# Antibody Fv variants against a polymerase beta nucleotidyltransferase domain-containing protein

The target is a polymerase beta nucleotidyltransferase domain-containing protein from Phocaeicola.

Target sequence: MFQYLKLVKSMLCLDECKAKLVSFKQCFGHEFGIKSIGIFGSVARQENREDSDLDIVVDIDNPTLSTMYTLKTVLTEMFHCEIDLVRFRSSLPPFLKQNIEKEAIYV

Starting Fv, with heavy (HC) and light (LC) chains each numbered sequentially: VH: EVQLVESGGGLVQPGGSLRLSCAASGFTSNDYSENWVRQAPGKGLEWVGQIYRITIVSTTHYAESVKGRFTISRDDSKNSLYLQMNSLKTEDTAVYYCARDDLSIDPKMYWGQGTTVTVSS VL: DIVMTQTPLSLSVTPGQPASISCKSSQSKYEEVLYPFLNWVLQKPGQSPQRLIYEASKRDSGVPDRFSGSGSGTDFTLKISRVEAEDVGVYYCMQSLKTLTFGQGTKLEIK

Predicted starting complex, target first:
């Protein structure tokens, strides 16, 4: 027996995601120590579907696990979707670094 | 149903202090920007400061003209926004409004009725 | 900082005629993302401000369809297709990207 989906989730729009992220960086960037923040993946390519995650890359000064958890929680609240949050660092897998370098739209 | 009500305005001498309150009722979101906006007699709207909250984090911002003199705070148990005004000047004379922007998918902006502050010798 | 500049600052209109108010932002850095945070606010005589338009072009609930907003980048416009007596007051553009920034206001009067 399949469960019915009770709410139709809005499809993510790149322009709206960018605007929300610009506002977030302007208002809270200092609190989180954010040096840069951007969108990559299917939303950045405008190939996303209604159930797609939002892929966010961030460069942060001296984050703790608590910093990253809190940031993911806040972004999930703002966007009402699954957030795939990636901290940019030299140890990232090469294919992921390459994809971020090609695709990321920084605000 | 939703309502913002300012209070605490009055007449005060230059150099004095005053605390304004904004009581919010009927709001259910924990994601918002609550702002103080003032209007000097015969003048336009001027932003004073804000508290901006998303879930468990918040930040405050102030206009340059009030930094160091005004402090914004909130009492969540009373759902009330406050503006503590110190070292008041005659140019602070204005009607003070609170304004709330709920940070939902479809944001709404709400305004109170205003409270009058007069700074005069 | 972002400065919002309105023109004209005063407008006298015969009832039934159109009116148009311009708002320009000083910042080009945010021009691609400013429109979701661009609002138009009306303050009628003796009243608190009230929002008419949000996201540059969306009417708030209860706002007559004779009001329309448009624009993108740094240039935005509020139009009233047929001015009525109840439309008198001061119109402000306002951006809310980080903080609130108001234009100088445009006073609308009936001839």

All structures and binding effects here are predicted by computation, and none is measured.

## Trial 1: HC T55G + HC D101L

In the starting design, our first baseline, HC Thr55 in CDR-H2 rests against target Glu77, while HC Asp101 in CDR-H3 has no stable partner. Predicted affinity falls. No reliable pose emerges, so contacts cannot explain the loss.

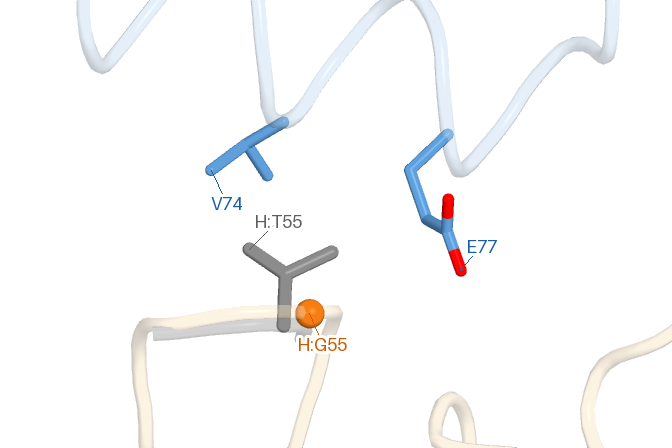
HC T55G near target Val74 and Glu77, with the old side chain gray, the new one orange and target residues blue. Here and below, any dashes link polar atoms that lie close in one sampled model; a bond that most other predictions lack is treated as absent in the text.

## Trial 2: LC E32Q + LC K98T

LC Glu32 in CDR-L1 forms a salt bridge with target Lys18, and LC Lys98 in CDR-L3 lies against target Gln26. The variant ranks far worse, and its placement is uncertain. Neutral glutamine cannot keep the salt bridge, a plausible cost, though threonine may also contribute.

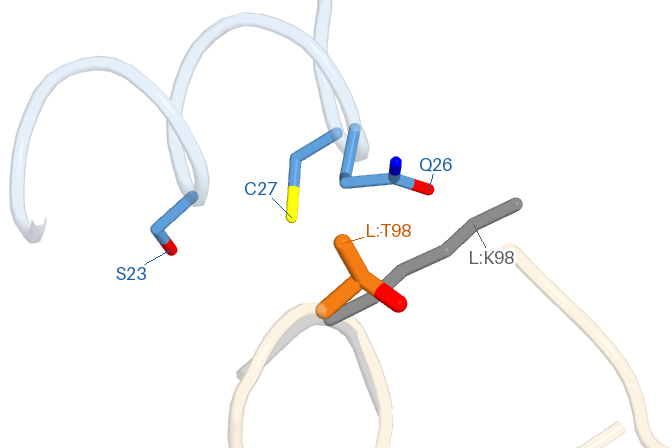
LC K98T, overlaid on the baseline pose, near target Ser23, Gln26 and Cys27.

## Trial 3: HC T59I + LC P36L

HC Thr59 in CDR-H2 touches target Phe28 and hydrogen-bonds to target Glu31; LC Pro36 in CDR-L1 meets target Ala19. The pair is expected to reduce affinity. The geometry is unresolved, but isoleucine lacks the hydroxyl that probably makes that bond.

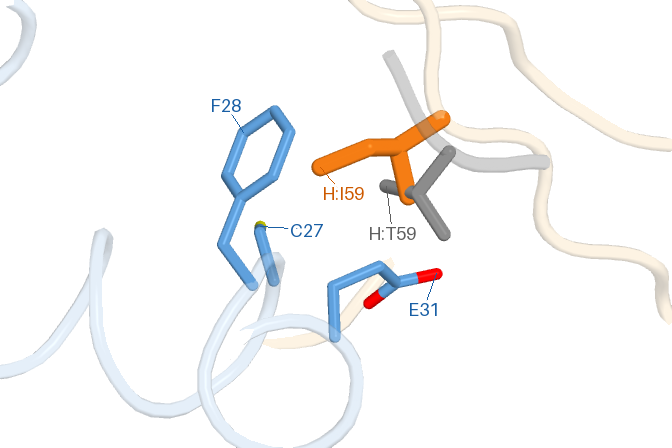
HC T59I, overlaid on the baseline pose, near target Cys27, Phe28 and Glu31.

## Trial 4: HC Y52V + HC I54Y

In CDR-H2, HC Tyr52 covers target Cys27 and Phe28, while HC Ile54 contacts target Phe28 and Val74. Predicted affinity falls sharply, with no dependable pose. Shrinking one side chain while enlarging the other may spoil the fit to this hydrophobic patch.

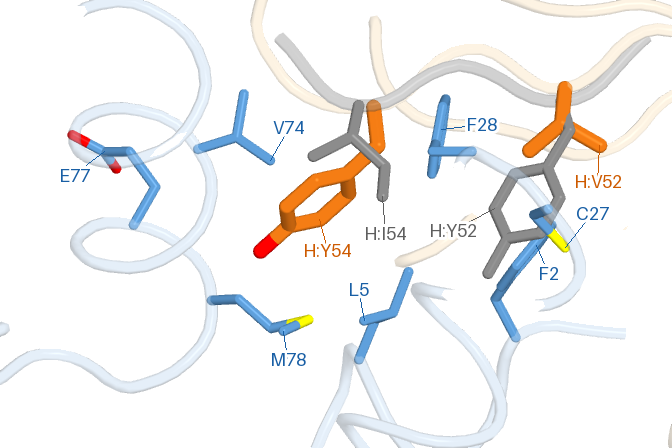
HC Y52V + HC I54Y with target residues including Cys27, Phe28 and Val74.

## Trial 5: HC T55Y + HC V57Y

HC Thr55 touches target Glu77, and its loop neighbor HC Val57 sits against target Phe28 and Val74. This variant ranks worse and cannot be placed with confidence. Two tyrosines may be too bulky so close to the target's helices.

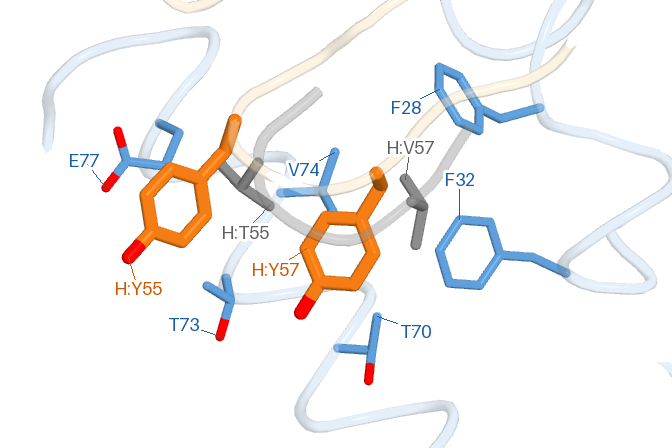
HC T55Y + HC V57Y with target residues including Phe28, Val74 and Glu77.

## Trial 6: HC R53T + LC L97V

HC Arg53 in CDR-H2 grazes target Phe28. LC Leu97 in CDR-L3 contacts target Val22 and Ser23, with a backbone hydrogen bond to the latter. A large fall in predicted affinity follows, leaving the pose unsettled. Valine may have too little reach, or the arginine may support its loop's shape.

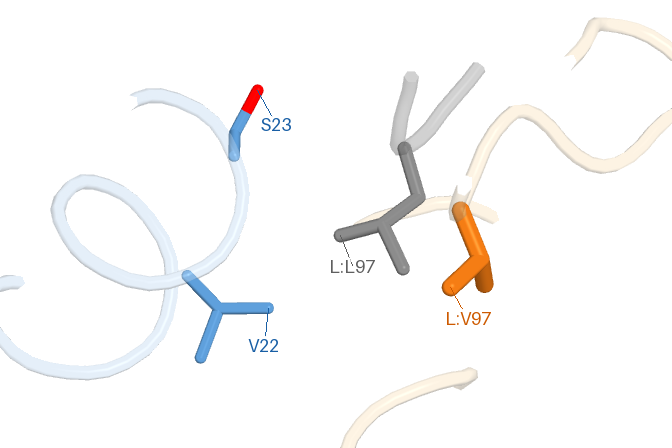
LC L97V, overlaid on the baseline pose, near target Val22 and Ser23.

## Trial 7: HC R53V + HC T59Y

HC Arg53 skims target Phe28, whereas HC Thr59 leans on that ring and bonds to target Glu31. The result ranks far worse, without a trustworthy structure. Tyrosine probably holds its hydroxyl too far out to mimic threonine, though losing the arginine is again a suspect.

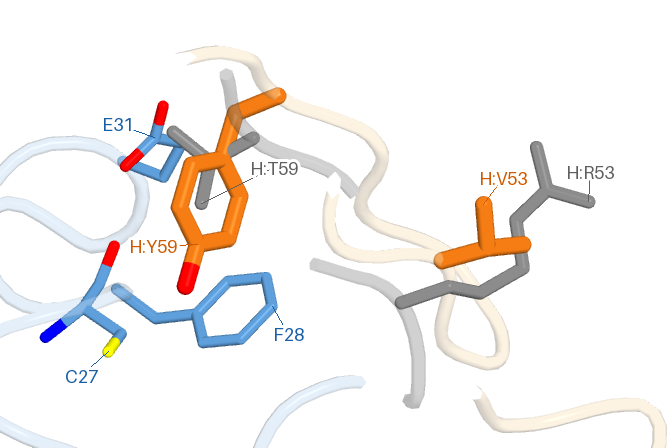
HC R53V + HC T59Y, overlaid on the baseline pose, near target Cys27, Phe28 and Glu31.

## Trial 8: HC S58V + LC V33E

HC Ser58 in CDR-H2 brushes target Phe28 and Glu31; LC Val33 in CDR-L1 nestles against target Lys18, Ala19 and Val22. These edits are expected to reduce affinity greatly. No clear pose results, but burying a carboxylate against alanine and valine could be costly even with lysine nearby.

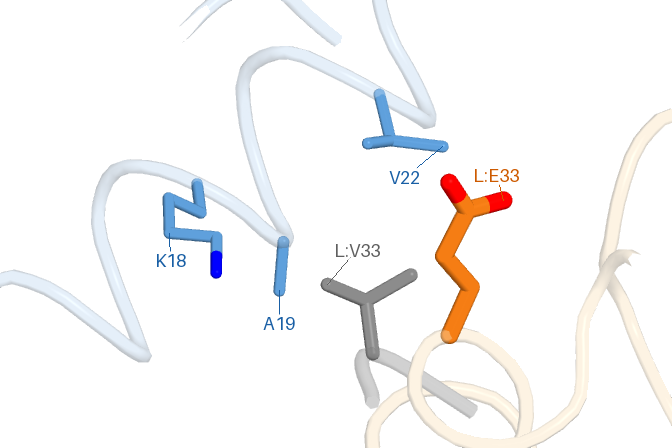
LC V33E, overlaid on the baseline pose, near target Lys18, Ala19 and Val22.

## Trial 9: HC V57I + LC L97S

HC Val57 contacts target Phe28 and Val74, and LC Leu97 contacts target Val22 and Ser23. Predicted affinity falls, and the new contacts are uncertain. Serine gives up most of leucine's nonpolar surface, which may matter more than the conservative HC edit.

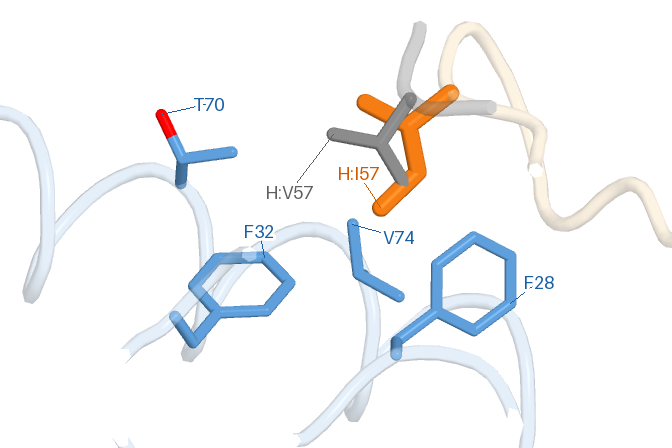
HC V57I near target Phe28, Phe32, Thr70 and Val74.

## Trial 10: HC D101L + LC K98A

With the start still the baseline, HC Asp101 has no consistent target contact and LC Lys98 touches target Gln26. The variant ranks far better and becomes the baseline.

HC Leu101 also lacks a steady partner, LC Ala98 keeps the contact with target Gln26, and LC Tyr30 now packs against that glutamine too. These small changes hardly explain so large a gain. Removing two charges might make it easier to shed water on binding, but neither edit is tested alone.

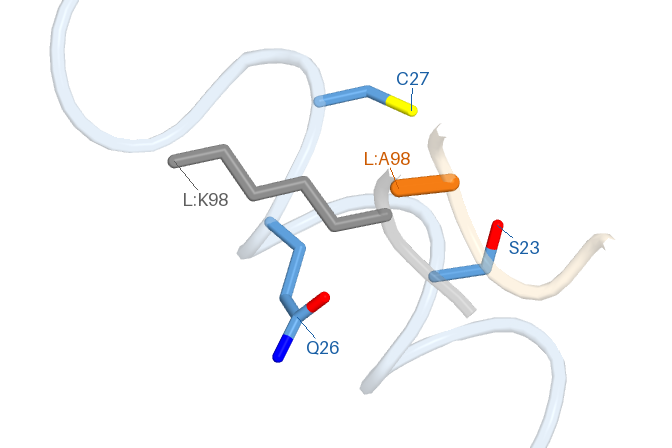
LC K98A near target Ser23, Gln26 and Cys27.

## Trial 11: HC T55G + LC Y35R

HC Thr55 now contacts target Val74 and Glu77, while LC Tyr35 in CDR-L1 just reaches target Asp15. Predicted affinity rises, and both edits join the baseline.

HC Gly55 only grazes target Glu77, LC Arg35 has no lasting contact, and LC Tyr30 loses its packing against target Gln26. Contacts therefore do not explain the gain, although arginine might attract target Asp15 and Glu16 from a distance. The baseline now holds both edits from trial 1, so their effect appears to depend on context.

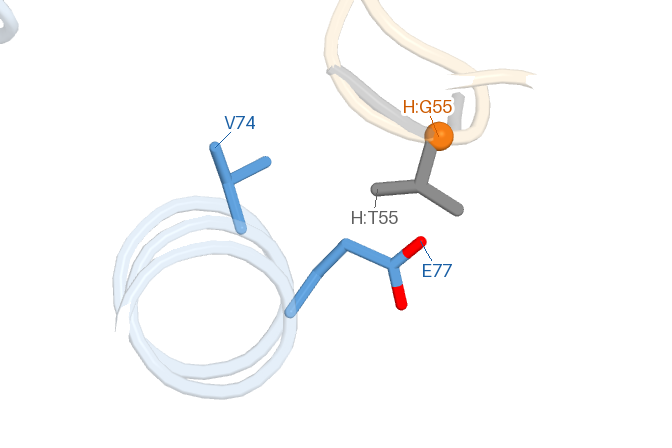
HC T55G near target Val74 and Glu77.

## Trial 12: HC S104G + LC P36Y

HC Ser104 in CDR-H3 has no regular partner, and LC Pro36 now only brushes target Ala19. This pair ranks far worse. The Fv adopts a different pose, with LC Tyr36 against target Lys20 and Met78, and HC Gly104 skimming target His80 and Cys81. Glycine may loosen CDR-H3, or the new ring may be hard to accommodate in this combination.

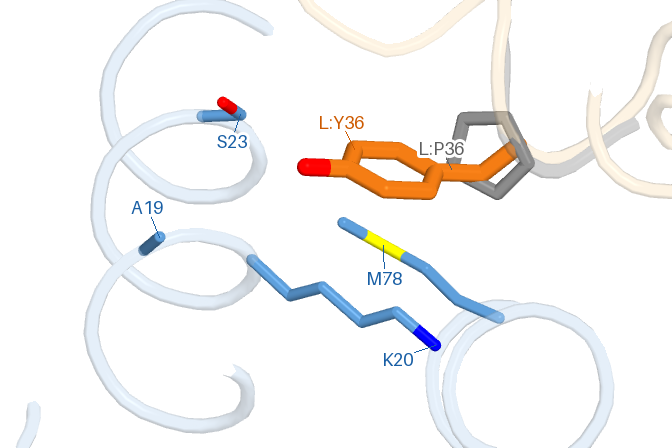
LC P36Y near target Ala19, Lys20, Ser23 and Met78, with the baseline overlaid on the variant's pose.

## Trial 13: LC E32Q + LC F37L

In CDR-L1, LC Glu32 pairs with target Lys18, and LC Phe37 covers target Ala19 and Ser23. Predicted affinity falls steeply.

LC Gln32 only grazes target Asp15 and Lys18, and LC Leu37 keeps just target Ala19. LC Leu97 stops packing against target Ser23, though HC Thr59 gains target Cys27. Both variants carrying LC E32Q fare much worse, suggesting that the salt bridge matters, but the lost ring may share the blame.

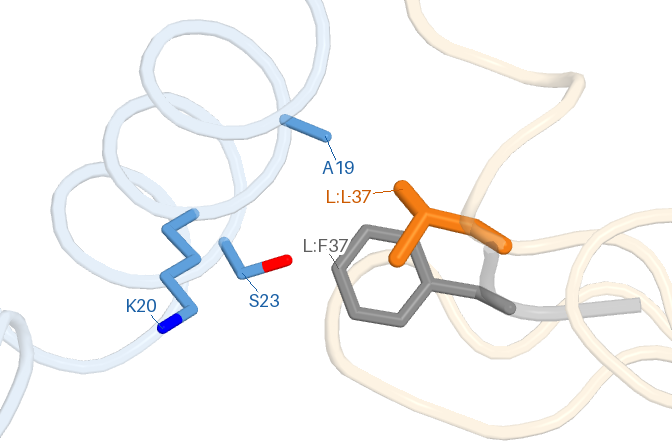
LC F37L near target Ala19, Lys20 and Ser23.

## Trial 14: LC K29E + LC P36Y

LC Lys29 in CDR-L1 makes no persistent target contact, and LC Pro36 lightly touches target Ala19. The edits are expected to enhance affinity, and both enter the baseline.

LC Glu29 remains without a target partner, while LC Tyr36 spreads across target Asp15, Glu16 and Ala19. HC Tyr52 gains a hydrogen bond to target Ser23, HC Ile54 reaches target Phe24, and LC Tyr30 meets target Val107. LC Leu97 and LC Ala98 lose their packing against target Ser23 and Gln26, respectively. The ring's broader coverage of the helix plausibly helps, yet trial 12 shows that the result depends on the accompanying edit.

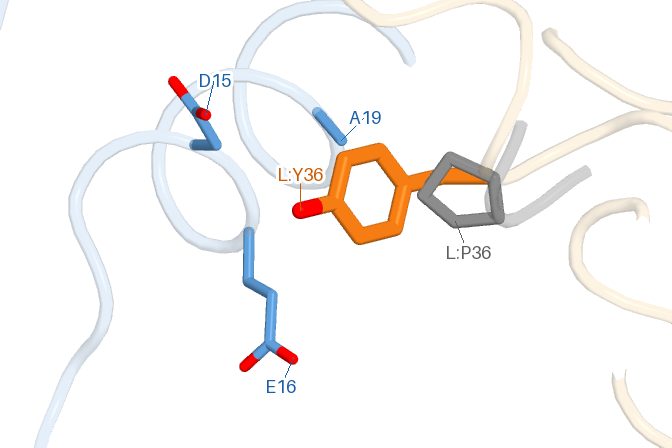
LC P36Y near target Asp15, Glu16 and Ala19.

## Trial 15: HC Q50F + LC V33I

HC Gln50 in CDR-H2 just reaches target Cys27; LC Val33 fits against target Lys18, Ala19 and Val22. The variant ranks far worse.

The pose shifts, placing HC Phe50 on target Ala19 and Val22, and LC Ile33 on target Val74, Glu77 and Met78. HC Tyr52 loses its bond to target Ser23, and HC Asp31 leaves the like-charged target Glu77. The added bulk may not fit the previous arrangement.

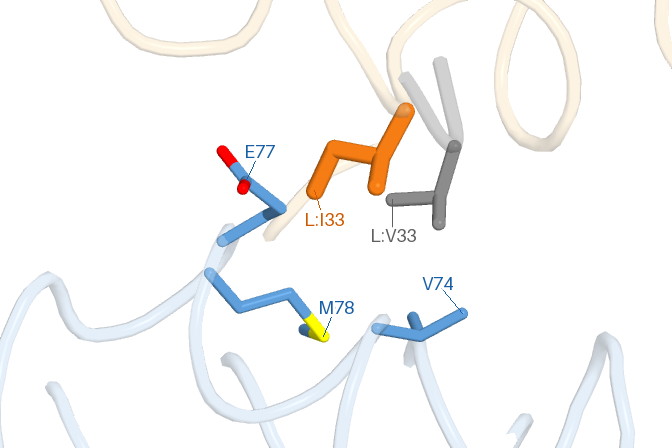
LC V33I near target Val74, Glu77 and Met78, with the baseline overlaid on the variant's pose.

## Trial 16: HC V57F + LC F37D

HC Val57 meets target Phe28 and Val74, while LC Phe37 lies over target Ala19 and Ser23. Predicted affinity falls a long way.

HC Phe57 adds target Thr70 and Thr73, but LC Asp37 scarcely reaches the old ring's partners. HC Ile54 loses target Phe24 and Phe28, and HC Tyr52 its bond to target Ser23. These losses seem to outweigh the gains, which include HC Thr59 on target Cys27 and LC Ala98 on target Gln26.

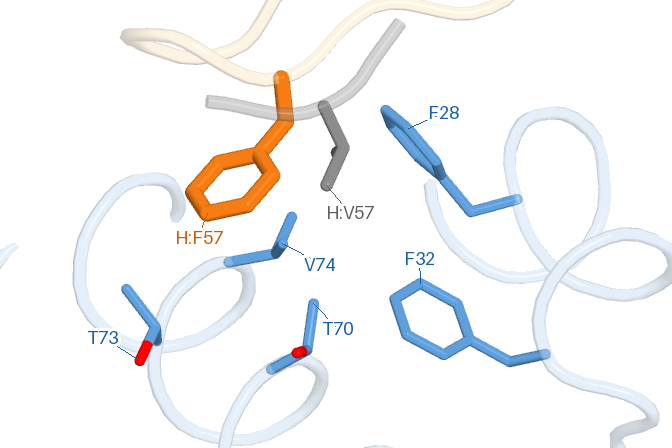
HC V57F near target Phe28, Phe32, Thr70, Thr73 and Val74.

## The final design and what the target favors

The best design comes from trial 14 and carries HC T55G + HC D101L + LC K29E + LC Y35R + LC P36Y + LC K98A. It ranks far better than the start, with a confidently predicted interface.

Final sequence: VH: EVQLVESGGGLVQPGGSLRLSCAASGFTSNDYSENWVRQAPGKGLEWVGQIYRIGIVSTTHYAESVKGRFTISRDDSKNSLYLQMNSLKTEDTAVYYCARLDLSIDPKMYWGQGTTVTVSS VL: DIVMTQTPLSLSVTPGQPASISCKSSQSEYEEVLRYFLNWVLQKPGQSPQRLIYEASKRDSGVPDRFSGSGSGTDFTLKISRVEAEDVGVYYCMQSLATLTFGQGTKLEIK

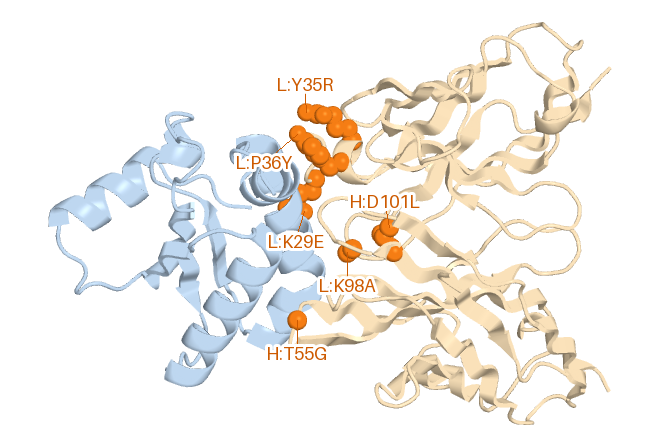
The final complex, with the target pale blue, the binder pale orange and side chains that differ from the start as orange spheres.

Because the edits come in pairs, preferences at single positions are inferences. Around target Phe28 and Val74, the predictions favor aromatic HC Tyr52 beside aliphatic HC Ile54 and HC Val57, with the small hydroxyl-bearing HC Thr59 bonding to target Glu31.

Along the target helix from Asp15 to Gln26, they favor acidic LC Glu32 opposite target Lys18, compact LC Val33, nonpolar LC Leu97, and the rings of LC Tyr30, Tyr36 and Phe37. Uncharged HC Leu101 and LC Ala98 are favored together.

The predictions argue against adding bulk in CDR-H2, replacing HC Arg53, neutralizing the salt bridge, shortening LC Leu97, or placing acids at LC positions 33 and 37.